# Fitting an antibody to an acidic face of MoaD

How does an antibody grip a surface crowded with carboxylates? Acidic side chains are costly to pull out of water, so a binder has to offer hydrogen bonds or countercharges while finding nonpolar surface to rest on. That is the problem at this largely helical site on the molybdopterin synthase subunit MoaD from Halanaerobium.

Target sequence: MALKVKFYSLFRINLKSSGTEYELDNEITIAELIEKLDQEYDGYFTQKLLEEDRSISAGAIILVNGHNVLHLDQLETKISNQDIVTLFPPSAGG

Starting antibody Fv: VH: EVQLVQSGAEVKKPGSSVKVSCKASGYTFTDYYISWVRQAPGQGLEWMGEIDTEDGTAYYAQKFQGRVTITADESTSTAYMELSSLRSEDTAVYYCARRPRDNYVLDYWGQGTLVTVSS VL: NFMLTQPHSVSESPGKTVTISCTRSSGNIGVYHIQWYQQRPGSAPTTVIYRTSERPSGVPDRFSGSIDSSSNSASLTISGLKTEDEADYYCQSMSYILYVMVFGGGTKLTVL

Structure prediction before any mutation:
């Protein structure tokens, strides 16, 4: 049983990966998932998904089981094993 | 072999500035960040900031924001850390260290530069 | 920002096993990589563990690293202690969202 993380659009292309999986010991937040990914990708997910004030960047899309986190608790949205998180970076204007 | 060679020890007056150099050799300078860490006598390690040597972007610990400037010169493979408005509590050994782009370990360290701030 | 708290000192006899803890003040430690450094007097630190449990080339396998999610801590374990292991040990972590690298306060290991 694992948390599934899917990379779409420029994440998929630039990282040459469709995603990754984690077996979590505990429920975590979306912010914590971004930190976990950053440990492996040199801060790339913070760079693409967050503004300096730590709000979600315009054009970035973060889905939990198909639901946009902007309609949930944003970075404080809780996730656990068996959830699917999907990540889209902002496009470079089209 | 990877080496980071720092400039020599300095004695400074309060209110002045110090600039420590860190010359890298044995690897491609722009492939790694350079991080700066200080250690006051008998104390622990304290991160000051780092620089992305590829594009020159520097990042600073909040405690040092406004007093520290970190720069790099690709043509000489040298990083610099300048600390201004020195106080006695800035007396420390200042280290530069190399950080890979794919993790957060400081894998090679300079020999350290003692900066003594006294009146 | 967050803090990494280590015991000030630990001691143990040669041949025995010691564990040095590193407790994170906020946020789930299990989402971060934890590094461990050894520092002998008068010398720069050297890496003994990175990415929580990996050893650099040349570090003996009696050094190991782990995470305990229930106590929100990382541990450096040194088995088969040798007198040469007497040093200061620091844990370290990076938060990219905060863009800050934090060291623990350090632990003096005495081998008696």
């Amino acid at each position: 049983m694992a948390l599934k993380v899917k990379f779409y659009s420029l994440f998929r292309i630039n990282l040459k990966s469709s995603g990754t999986e984690y077996e979590l010991d505990n429920e975590i937040t979306i912010a914590e998932l971004i930190e976990k990914l950053d440990q492996e990708y040199d801060g790339y997910f913070t760079q693409k998904l967050l503004e300096e004030d730590r709000s979600i960047s315009a054009g970035a899309i973060i889905l939990v089981n198909g639901h946009n986190v902007l309609h949930l608790d944003q970075l404080e949205t809780k996730i656990s094993n068996q959830d699917i998180v999907t990540l889209f970076p902002p496009s470079a204007g089209g | 072999e990877v080496q980071l060679v720092q400039s020599g020890a300095e004695v400074k007056k309060p209110g002045s500035s110090v600039k420590v150099s860190c010359k890298a050799s044995g690897y491609t300078f722009t492939d790694y960040y350079i991080s700066w860490v200080r250690q006051a006598p008998g104390q622990g390690l304290e991160w000051m900031g780092e620089i992305d040597t590829e594009d020159g972007t520097a990042y600073y610990a909040q405690k040092f924001q406004g007093r520290v400037t970190i720069t790099a010169d690709e043509s000489t493979s040298t990083a610099y850390m300048e600390l201004s408005s020195l106080r006695s509590e800035d007396t420390a050994v200042y280290y530069c260290a190399r950080r890979p782009r794919d993790n957060y370990v400081l894998d090679y360290w300079g020999q350290g530069t003692l900066v003594t701030v006294s009146s | 920002n967050f803090m990494l708290t280590q015991p000030h000192s630990v001691s143990e006899s040669p041949g025995k096993t010691v564990t040095i803890s590193c407790t994170r003040s906020s946020g789930n430690i299990g989402v971060y990589h934890i590094q461990w450094y050894q520092q002998r007097p008068g010398s720069a630190p050297t890496t003994v563990i990175y990415r929580t449990s990996e050893r650099p080339s040349g570090v003996p396998d009696r050094f190991s690293g782990s995470i305990d999610s229930s106590s929100n801590s990382a541990s450096l374990t040194i088995s088969g202690l040798k007198t040469e292991d007497e040093a200061d040990y620091y844990c370290q972590s990076m938060s990219y969202i905060l863009y800050v690298m934090v060291f623990g306060g350090g632990t003096k290991l005495t081998v008696l």

All structures and outcomes here come from comparing predicted complexes, and none is measured. Residues are numbered sequentially along each chain, and the parent sequence is the best design so far.

## 1. Heavy-chain aspartate 102 to isoleucine

Heavy-chain Asp102, in CDR-H3, only grazes target Gln39 and Glu40. As far as predicted binding goes, the edit is beneficial, and it is carried forward. Isoleucine makes equally little contact, so the gain probably comes from removing a negative charge beside an acidic surface.

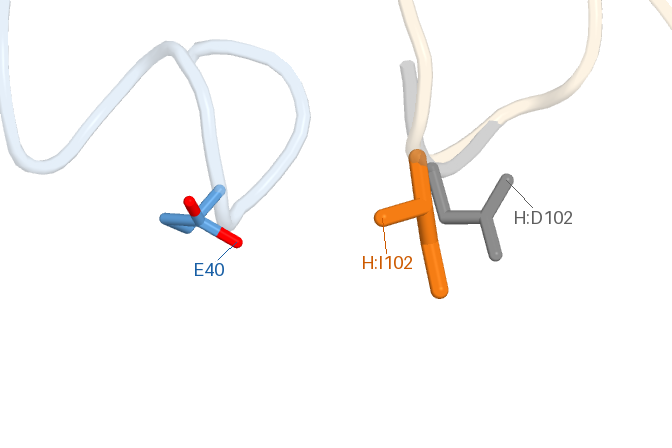
Heavy-chain aspartate 102 to isoleucine near target Glu40, with the old side chain gray, the new one orange and the target blue. Each close-up shows one of several predicted models, with close polar atoms joined by dashes; the discussion ignores those that don't recur across predictions.

## 2. Light-chain arginine 51 to tyrosine

Light-chain Arg51, in CDR-L2, forms a salt bridge with target Glu40. Following the edit, the modelled complex shows impaired binding. Tyrosine finds no lasting contact, which suggests that the charge pair matters.

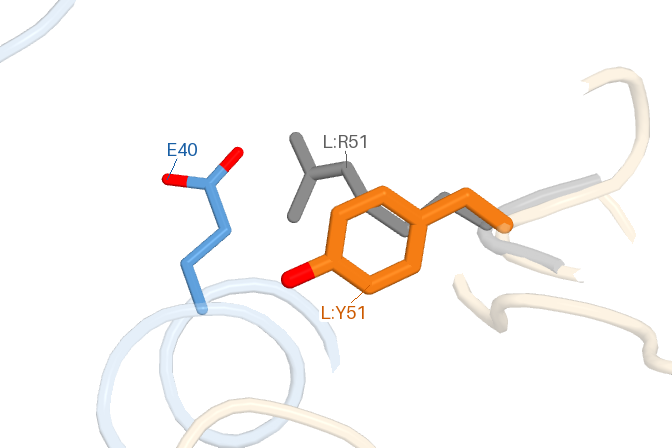
Light-chain arginine 51 to tyrosine, with target Glu40.

## 3. Heavy-chain arginine 101 to alanine and light-chain leucine 98 to aspartate

Heavy-chain Arg101 in CDR-H3 brushes target Asp42, while light-chain Leu98 in CDR-L3 skims target Glu35 and Arg54. With both edits, predicted binding comes out weaker than for the parent sequence. The new aspartate does form a salt bridge with target Arg54. However, both edits make the antibody more negative, which may outweigh that gain.

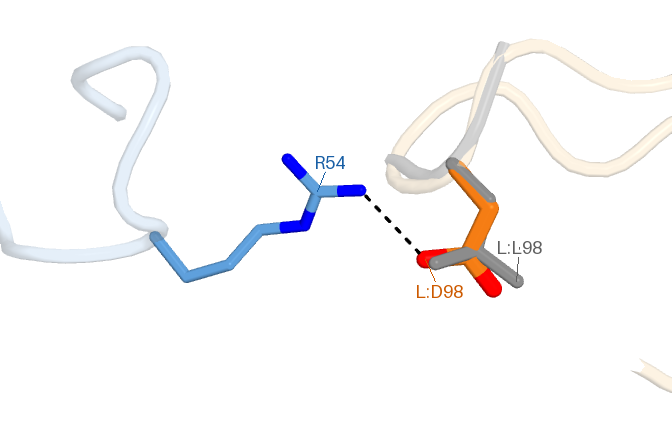
Light-chain leucine 98 to aspartate, with target Arg54.

## 4. Light-chain leucine 98 to proline

Here light-chain Leu98, at the fringe of target Glu35 and Arg54, changes alone. The proline form is predicted to perform far worse than the parent sequence. Proline makes no steady contact, and hydrogen bonds from light-chain Ser95 to target Glu35 and light-chain Asn28 to target Glu32 disappear, as does a salt bridge to target Asp42. Its constrained backbone may distort CDR-L3 and shift the wider interface.

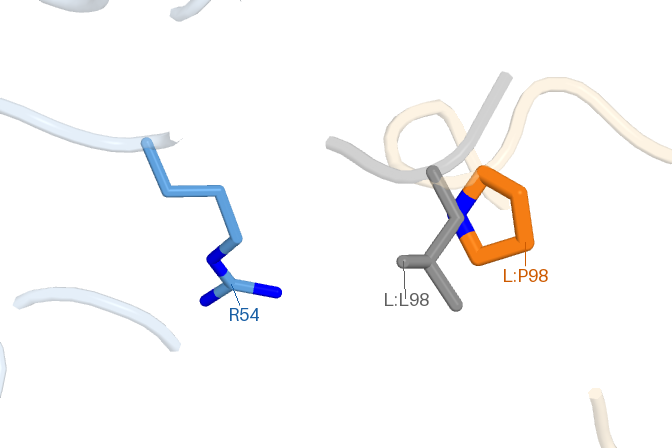
Light-chain leucine 98 to proline, with target Arg54.

## 5. Light-chain histidine 33 to threonine

Light-chain His33, in CDR-L1, lies against target Gln39, bonds to it through the backbone, and hydrogen-bonds to target Glu40. Following the edit, computed binding is essentially unaltered, so histidine stays. Threonine keeps the backbone bond and trades the other contacts for a further hydrogen bond to Gln39, apparently an even exchange.

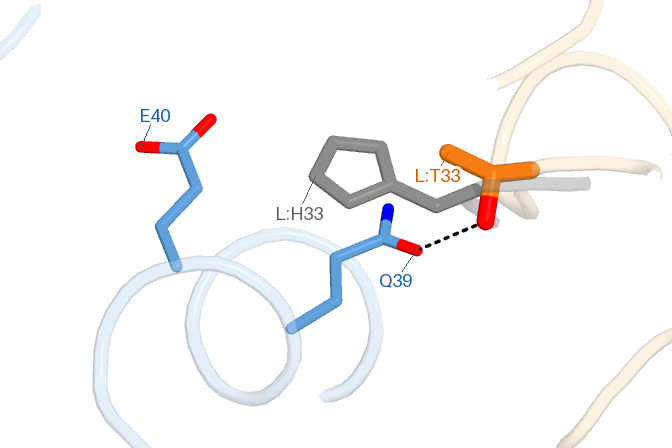
Light-chain histidine 33 to threonine, with target Gln39 and Glu40.

## 6. Light-chain isoleucine 97 to leucine

Light-chain Ile97, in CDR-L3, nestles among target Ala31, Ile34, Glu35, Leu50 and Arg54, with a backbone hydrogen bond to Glu35. For predicted binding, the edit is detrimental. Leucine keeps that bond and reaches target Thr46 but loses Ile34, Leu50 and Arg54. Moving the side chain's branch point probably spoils the fit.

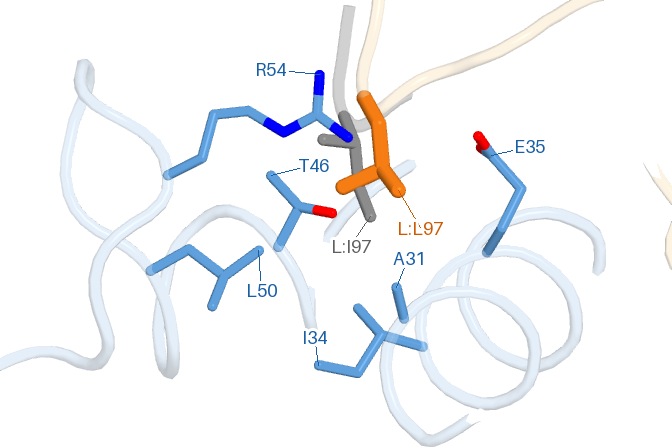
Light-chain isoleucine 97 to leucine, with target Ala31, Ile34, Glu35, Thr46, Leu50 and Arg54.

## 7. Light-chain tyrosine 32 to serine and arginine 51 to asparagine

Light-chain Tyr32, in CDR-L1, rests on target Glu35 and Gln39, and light-chain Arg51 pairs with target Glu40. Following these edits, the modelled complex shows impaired binding. Serine hardly reaches the target, and asparagine loses the salt bridge. Trial 2 suggests that losing arginine could suffice, so the ring's share is uncertain.

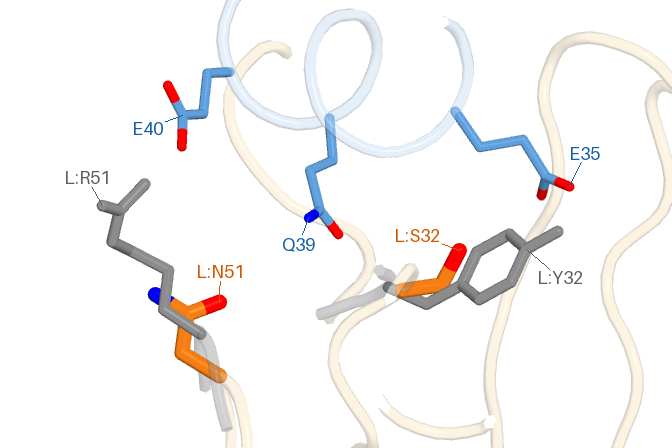
Light-chain tyrosine 32 to serine and arginine 51 to asparagine, with target Glu35, Gln39 and Glu40.

## 8. Heavy-chain arginine 101 to isoleucine and light-chain serine 95 to asparagine

Heavy-chain Arg101 lightly contacts target Asp42, and light-chain Ser95, in CDR-L3, hydrogen-bonds to target Glu35. With these edits, predicted binding comes out far weaker than for the parent sequence. The complex is too uncertain to show new contacts. Lost positive charge or a disturbed hydrogen bond could contribute, but neither edit is tested alone.

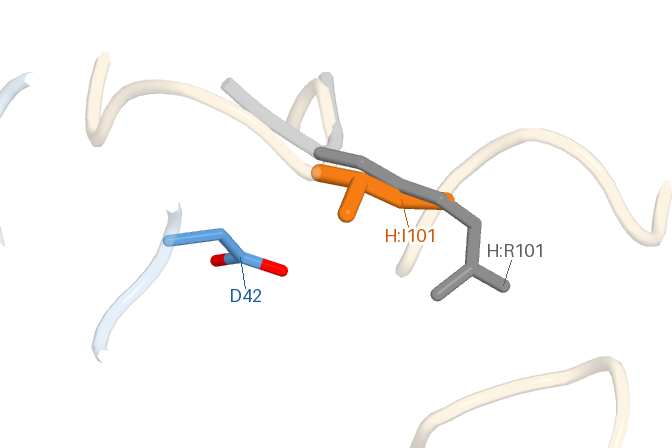
Heavy-chain arginine 101 to isoleucine, overlaid on the parent sequence's pose near target Asp42.

## 9. Light-chain valine 31 to arginine

Light-chain Val31, in CDR-L1, sits against target Glu32, Glu35 and Lys36. The arginine form is predicted to perform far worse than the parent sequence, and it cannot be placed reliably. Despite the nearby acids, a long charged side chain may simply not fit this close to the helix.

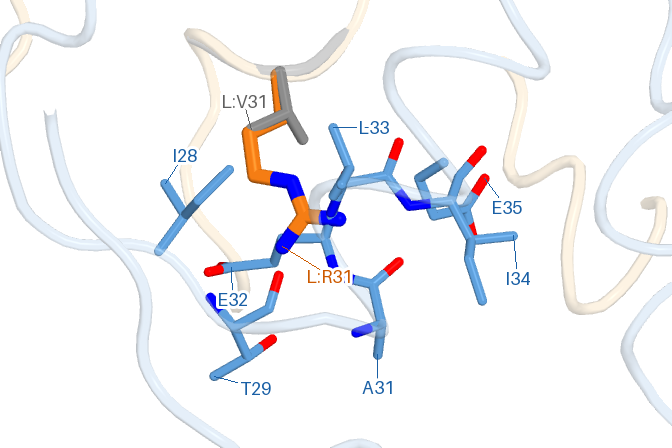
Light-chain valine 31 to arginine, overlaid on the parent sequence's pose near target Ile28, Glu32, Glu35 and their neighbours.

## 10. Light-chain valine 31 to tryptophan

The same valine, against target Glu32, Glu35 and Lys36, now becomes aromatic. Following the edit, computed binding is greatly reduced, again without a dependable pose. Since tryptophan is uncharged, bulk is the likelier problem shared with arginine.

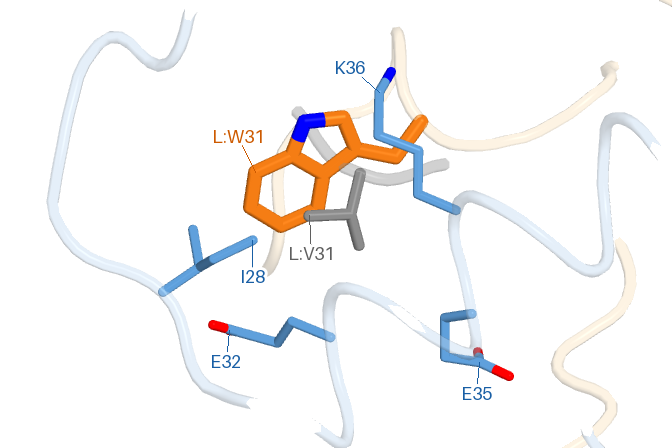
Light-chain valine 31 to tryptophan, with target Ile28, Glu32, Glu35 and Lys36.

## 11. Heavy-chain arginine 101 to tyrosine

Heavy-chain Arg101, in marginal contact with target Asp42, now changes alone. As far as predicted binding goes, the edit is detrimental. Tyrosine's contact is just as marginal, so contacts do not explain the result. Longer-range attraction to the acidic surface would fit this trial as well as trials 3 and 8.

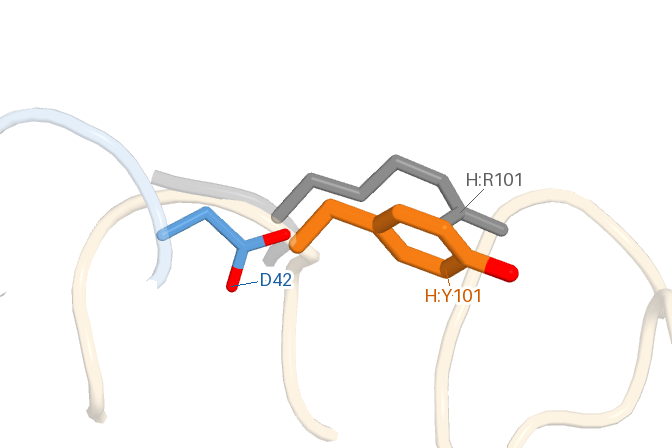
Heavy-chain arginine 101 to tyrosine, with target Asp42.

## 12. Heavy-chain isoleucine 102 to leucine and light-chain tyrosine 32 to proline

Heavy-chain Ile102 grazes target Gln39 and Glu40, while light-chain Tyr32 covers target Glu35 and Gln39. Following both edits, the modelled complex shows severely impaired binding and has no trustworthy arrangement. Proline removes an aromatic ring and constrains CDR-L1, making it the likelier cause, though the pair cannot establish that.

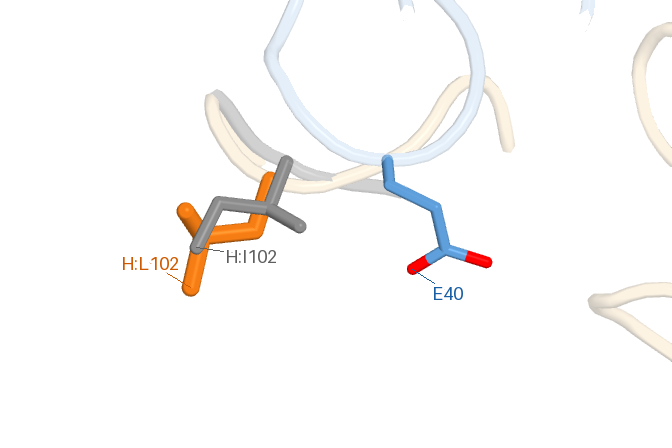
Heavy-chain isoleucine 102 to leucine, overlaid on the parent sequence's pose near target Glu40.

## 13. Heavy-chain isoleucine 102 to serine and light-chain tyrosine 32 to lysine

The same isoleucine near target Glu40 and tyrosine on target Glu35 and Gln39 give way to more polar residues. With these edits, predicted binding comes out far weaker than for the parent sequence. No reliable contacts emerge. Every variant lacking light-chain Tyr32 fares worse, suggesting that its packing matters, although each carries another edit.

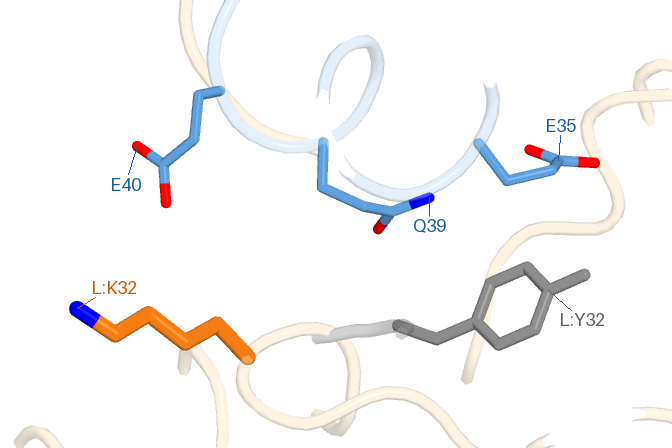
Light-chain tyrosine 32 to lysine, overlaid on the parent sequence's pose near target Glu35, Gln39 and Glu40.

## 14. Light-chain isoleucine 97 to glutamine

Light-chain Ile97 occupies the patch formed by target Ala31, Ile34, Glu35, Leu50 and Arg54. The glutamine form is predicted to perform on a par with the parent sequence, and isoleucine stays. Glutamine lies along target Glu35 and Arg54 and adds hydrogen bonds to Thr46, Arg54 and the Ala31 backbone. These plausibly repay the lost packing, so fit seems to count for more here than hydrophobicity alone.

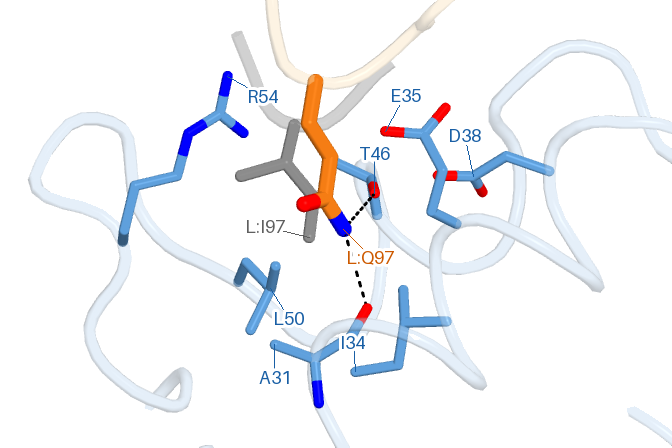
Light-chain isoleucine 97 to glutamine, with target Ala31, Ile34, Glu35, Asp38, Thr46, Leu50 and Arg54.

## 15. Light-chain histidine 33 to tyrosine and serine 53 to lysine

Light-chain His33 engages target Gln39 and Glu40, whereas light-chain Ser53, in CDR-L2, has no stable contact. Following these edits, computed binding is enhanced, and both are carried forward. Tyrosine preserves histidine's interactions and also leans on Glu40. Target Asp42 exchanges heavy-chain Arg99 for heavy-chain Arg101 and Tyr33 as partners. Lysine makes no steady contact but adds positive charge, so packing, electrostatics or both may be responsible.

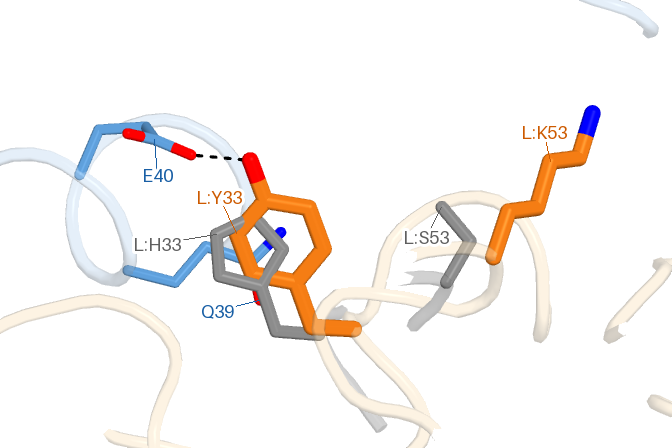
Light-chain histidine 33 to tyrosine and serine 53 to lysine, with target Gln39 and Glu40.

## 16. Heavy-chain tyrosine 104 to threonine

Heavy-chain Tyr104, in CDR-H3, presses on target Gln39 and hydrogen-bonds to its backbone. For predicted binding, the edit is beneficial, and it joins the parent sequence. Threonine scarcely reaches Gln39, and some neighbouring contacts go too. However, light-chain Tyr32 and Tyr96 now pack against Gln39, and the light-chain Met94 backbone bonds to it. The smaller residue may let the light chain settle more closely.

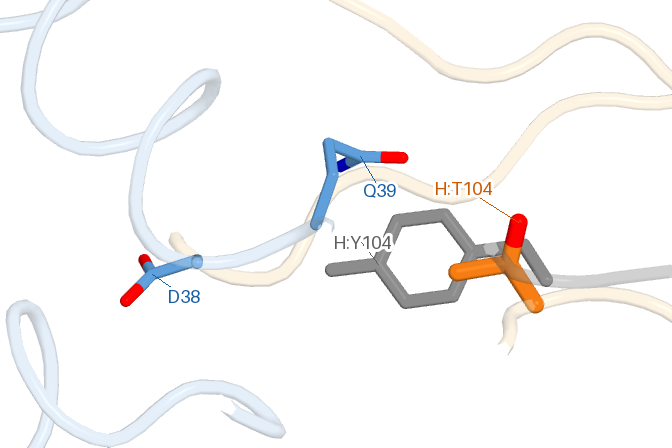
Heavy-chain tyrosine 104 to threonine, with target Asp38 and Gln39.

## 17. Light-chain methionine 94 to lysine

Light-chain Met94, in CDR-L3, contacts target Gln39 through a backbone hydrogen bond. Following the edit, the modelled complex shows about the same binding, so methionine stays. Lysine keeps the bond, and heavy-chain Arg99 regains its salt bridge to target Asp42. The position is probably tolerant because its backbone does the work.

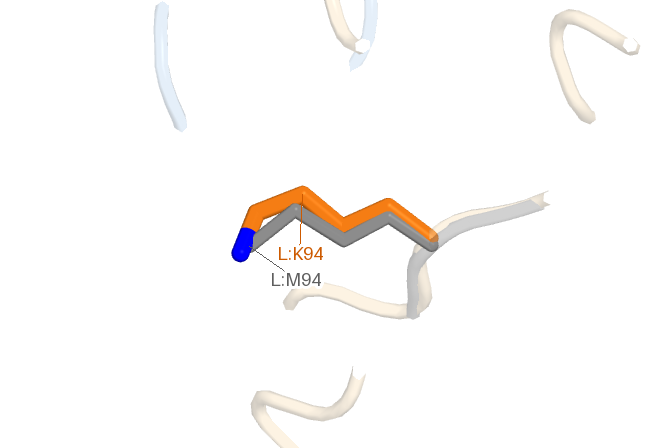
Light-chain methionine 94 to lysine, with no target residue close enough to draw.

## 18. Light-chain serine 95 to tyrosine

Light-chain Ser95 hydrogen-bonds to target Glu35. With tyrosine, predicted binding comes out weaker than for the parent sequence. The ring rests on Glu35 and its hydroxyl reaches target Arg54, but serine's bond is lost and contacts around target Gln39 rearrange. A small hydroxyl-bearing residue seems to suit this spot, consistent with trial 8.

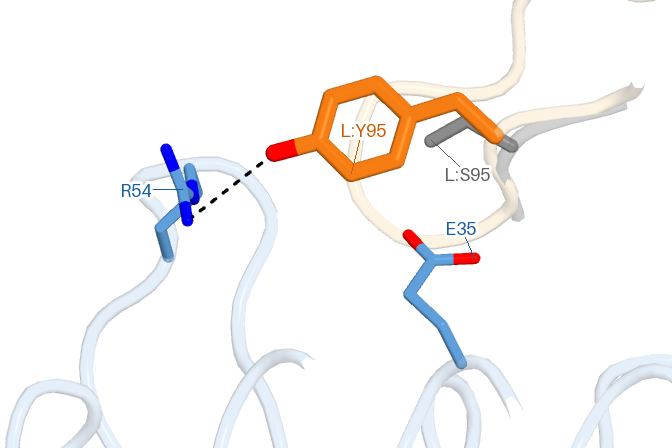
Light-chain serine 95 to tyrosine, with target Glu35 and Arg54.

## The resulting design and what MoaD wants

The best design comes from trial 16 and is predicted to bind far better than the start. It carries heavy-chain aspartate 102 to isoleucine and tyrosine 104 to threonine, plus light-chain histidine 33 to tyrosine and serine 53 to lysine.

Final sequence: VH: EVQLVQSGAEVKKPGSSVKVSCKASGYTFTDYYISWVRQAPGQGLEWMGEIDTEDGTAYYAQKFQGRVTITADESTSTAYMELSSLRSEDTAVYYCARRPRINTVLDYWGQGTLVTVSS VL: NFMLTQPHSVSESPGKTVTISCTRSSGNIGVYYIQWYQQRPGSAPTTVIYRTKERPSGVPDRFSGSIDSSSNSASLTISGLKTEDEADYYCQSMSYILYVMVFGGGTKLTVL

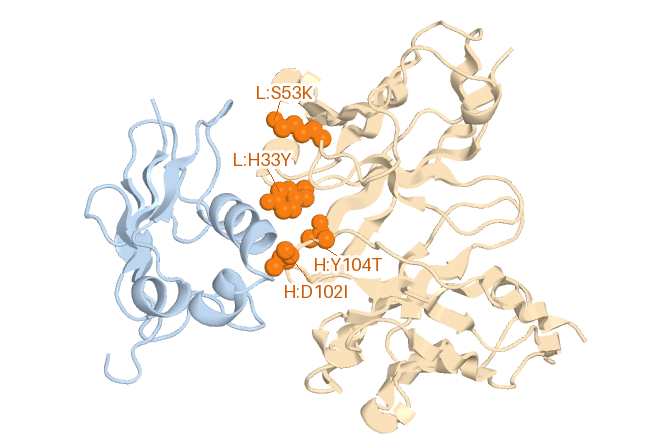
The whole final complex, with the target pale blue, the binder pale orange and side chains that differ from the start as orange spheres.

The predictions favor an interface carried by CDR-L1 and CDR-L3 around target Glu35 and Gln39. On the light chain, that means compact Val31, aromatic packing from Tyr32, Tyr33 and Tyr96, and a small hydrogen-bond donor at 95. Light-chain position 97 needs a well-fitted side chain, with isoleucine and glutamine both serving. Around target Glu40 and Asp42, the predictions favor arginine at light-chain 51 and heavy-chain 101, uncharged isoleucine at heavy-chain 102, and the smaller threonine at heavy-chain 104.

They disfavor bulk at light-chain 31 or 95, leucine at light-chain 97, proline at light-chain 98 and probably 32, and a more negative binding surface. Positive charge appears useful only where it leaves the close fit against the helix intact.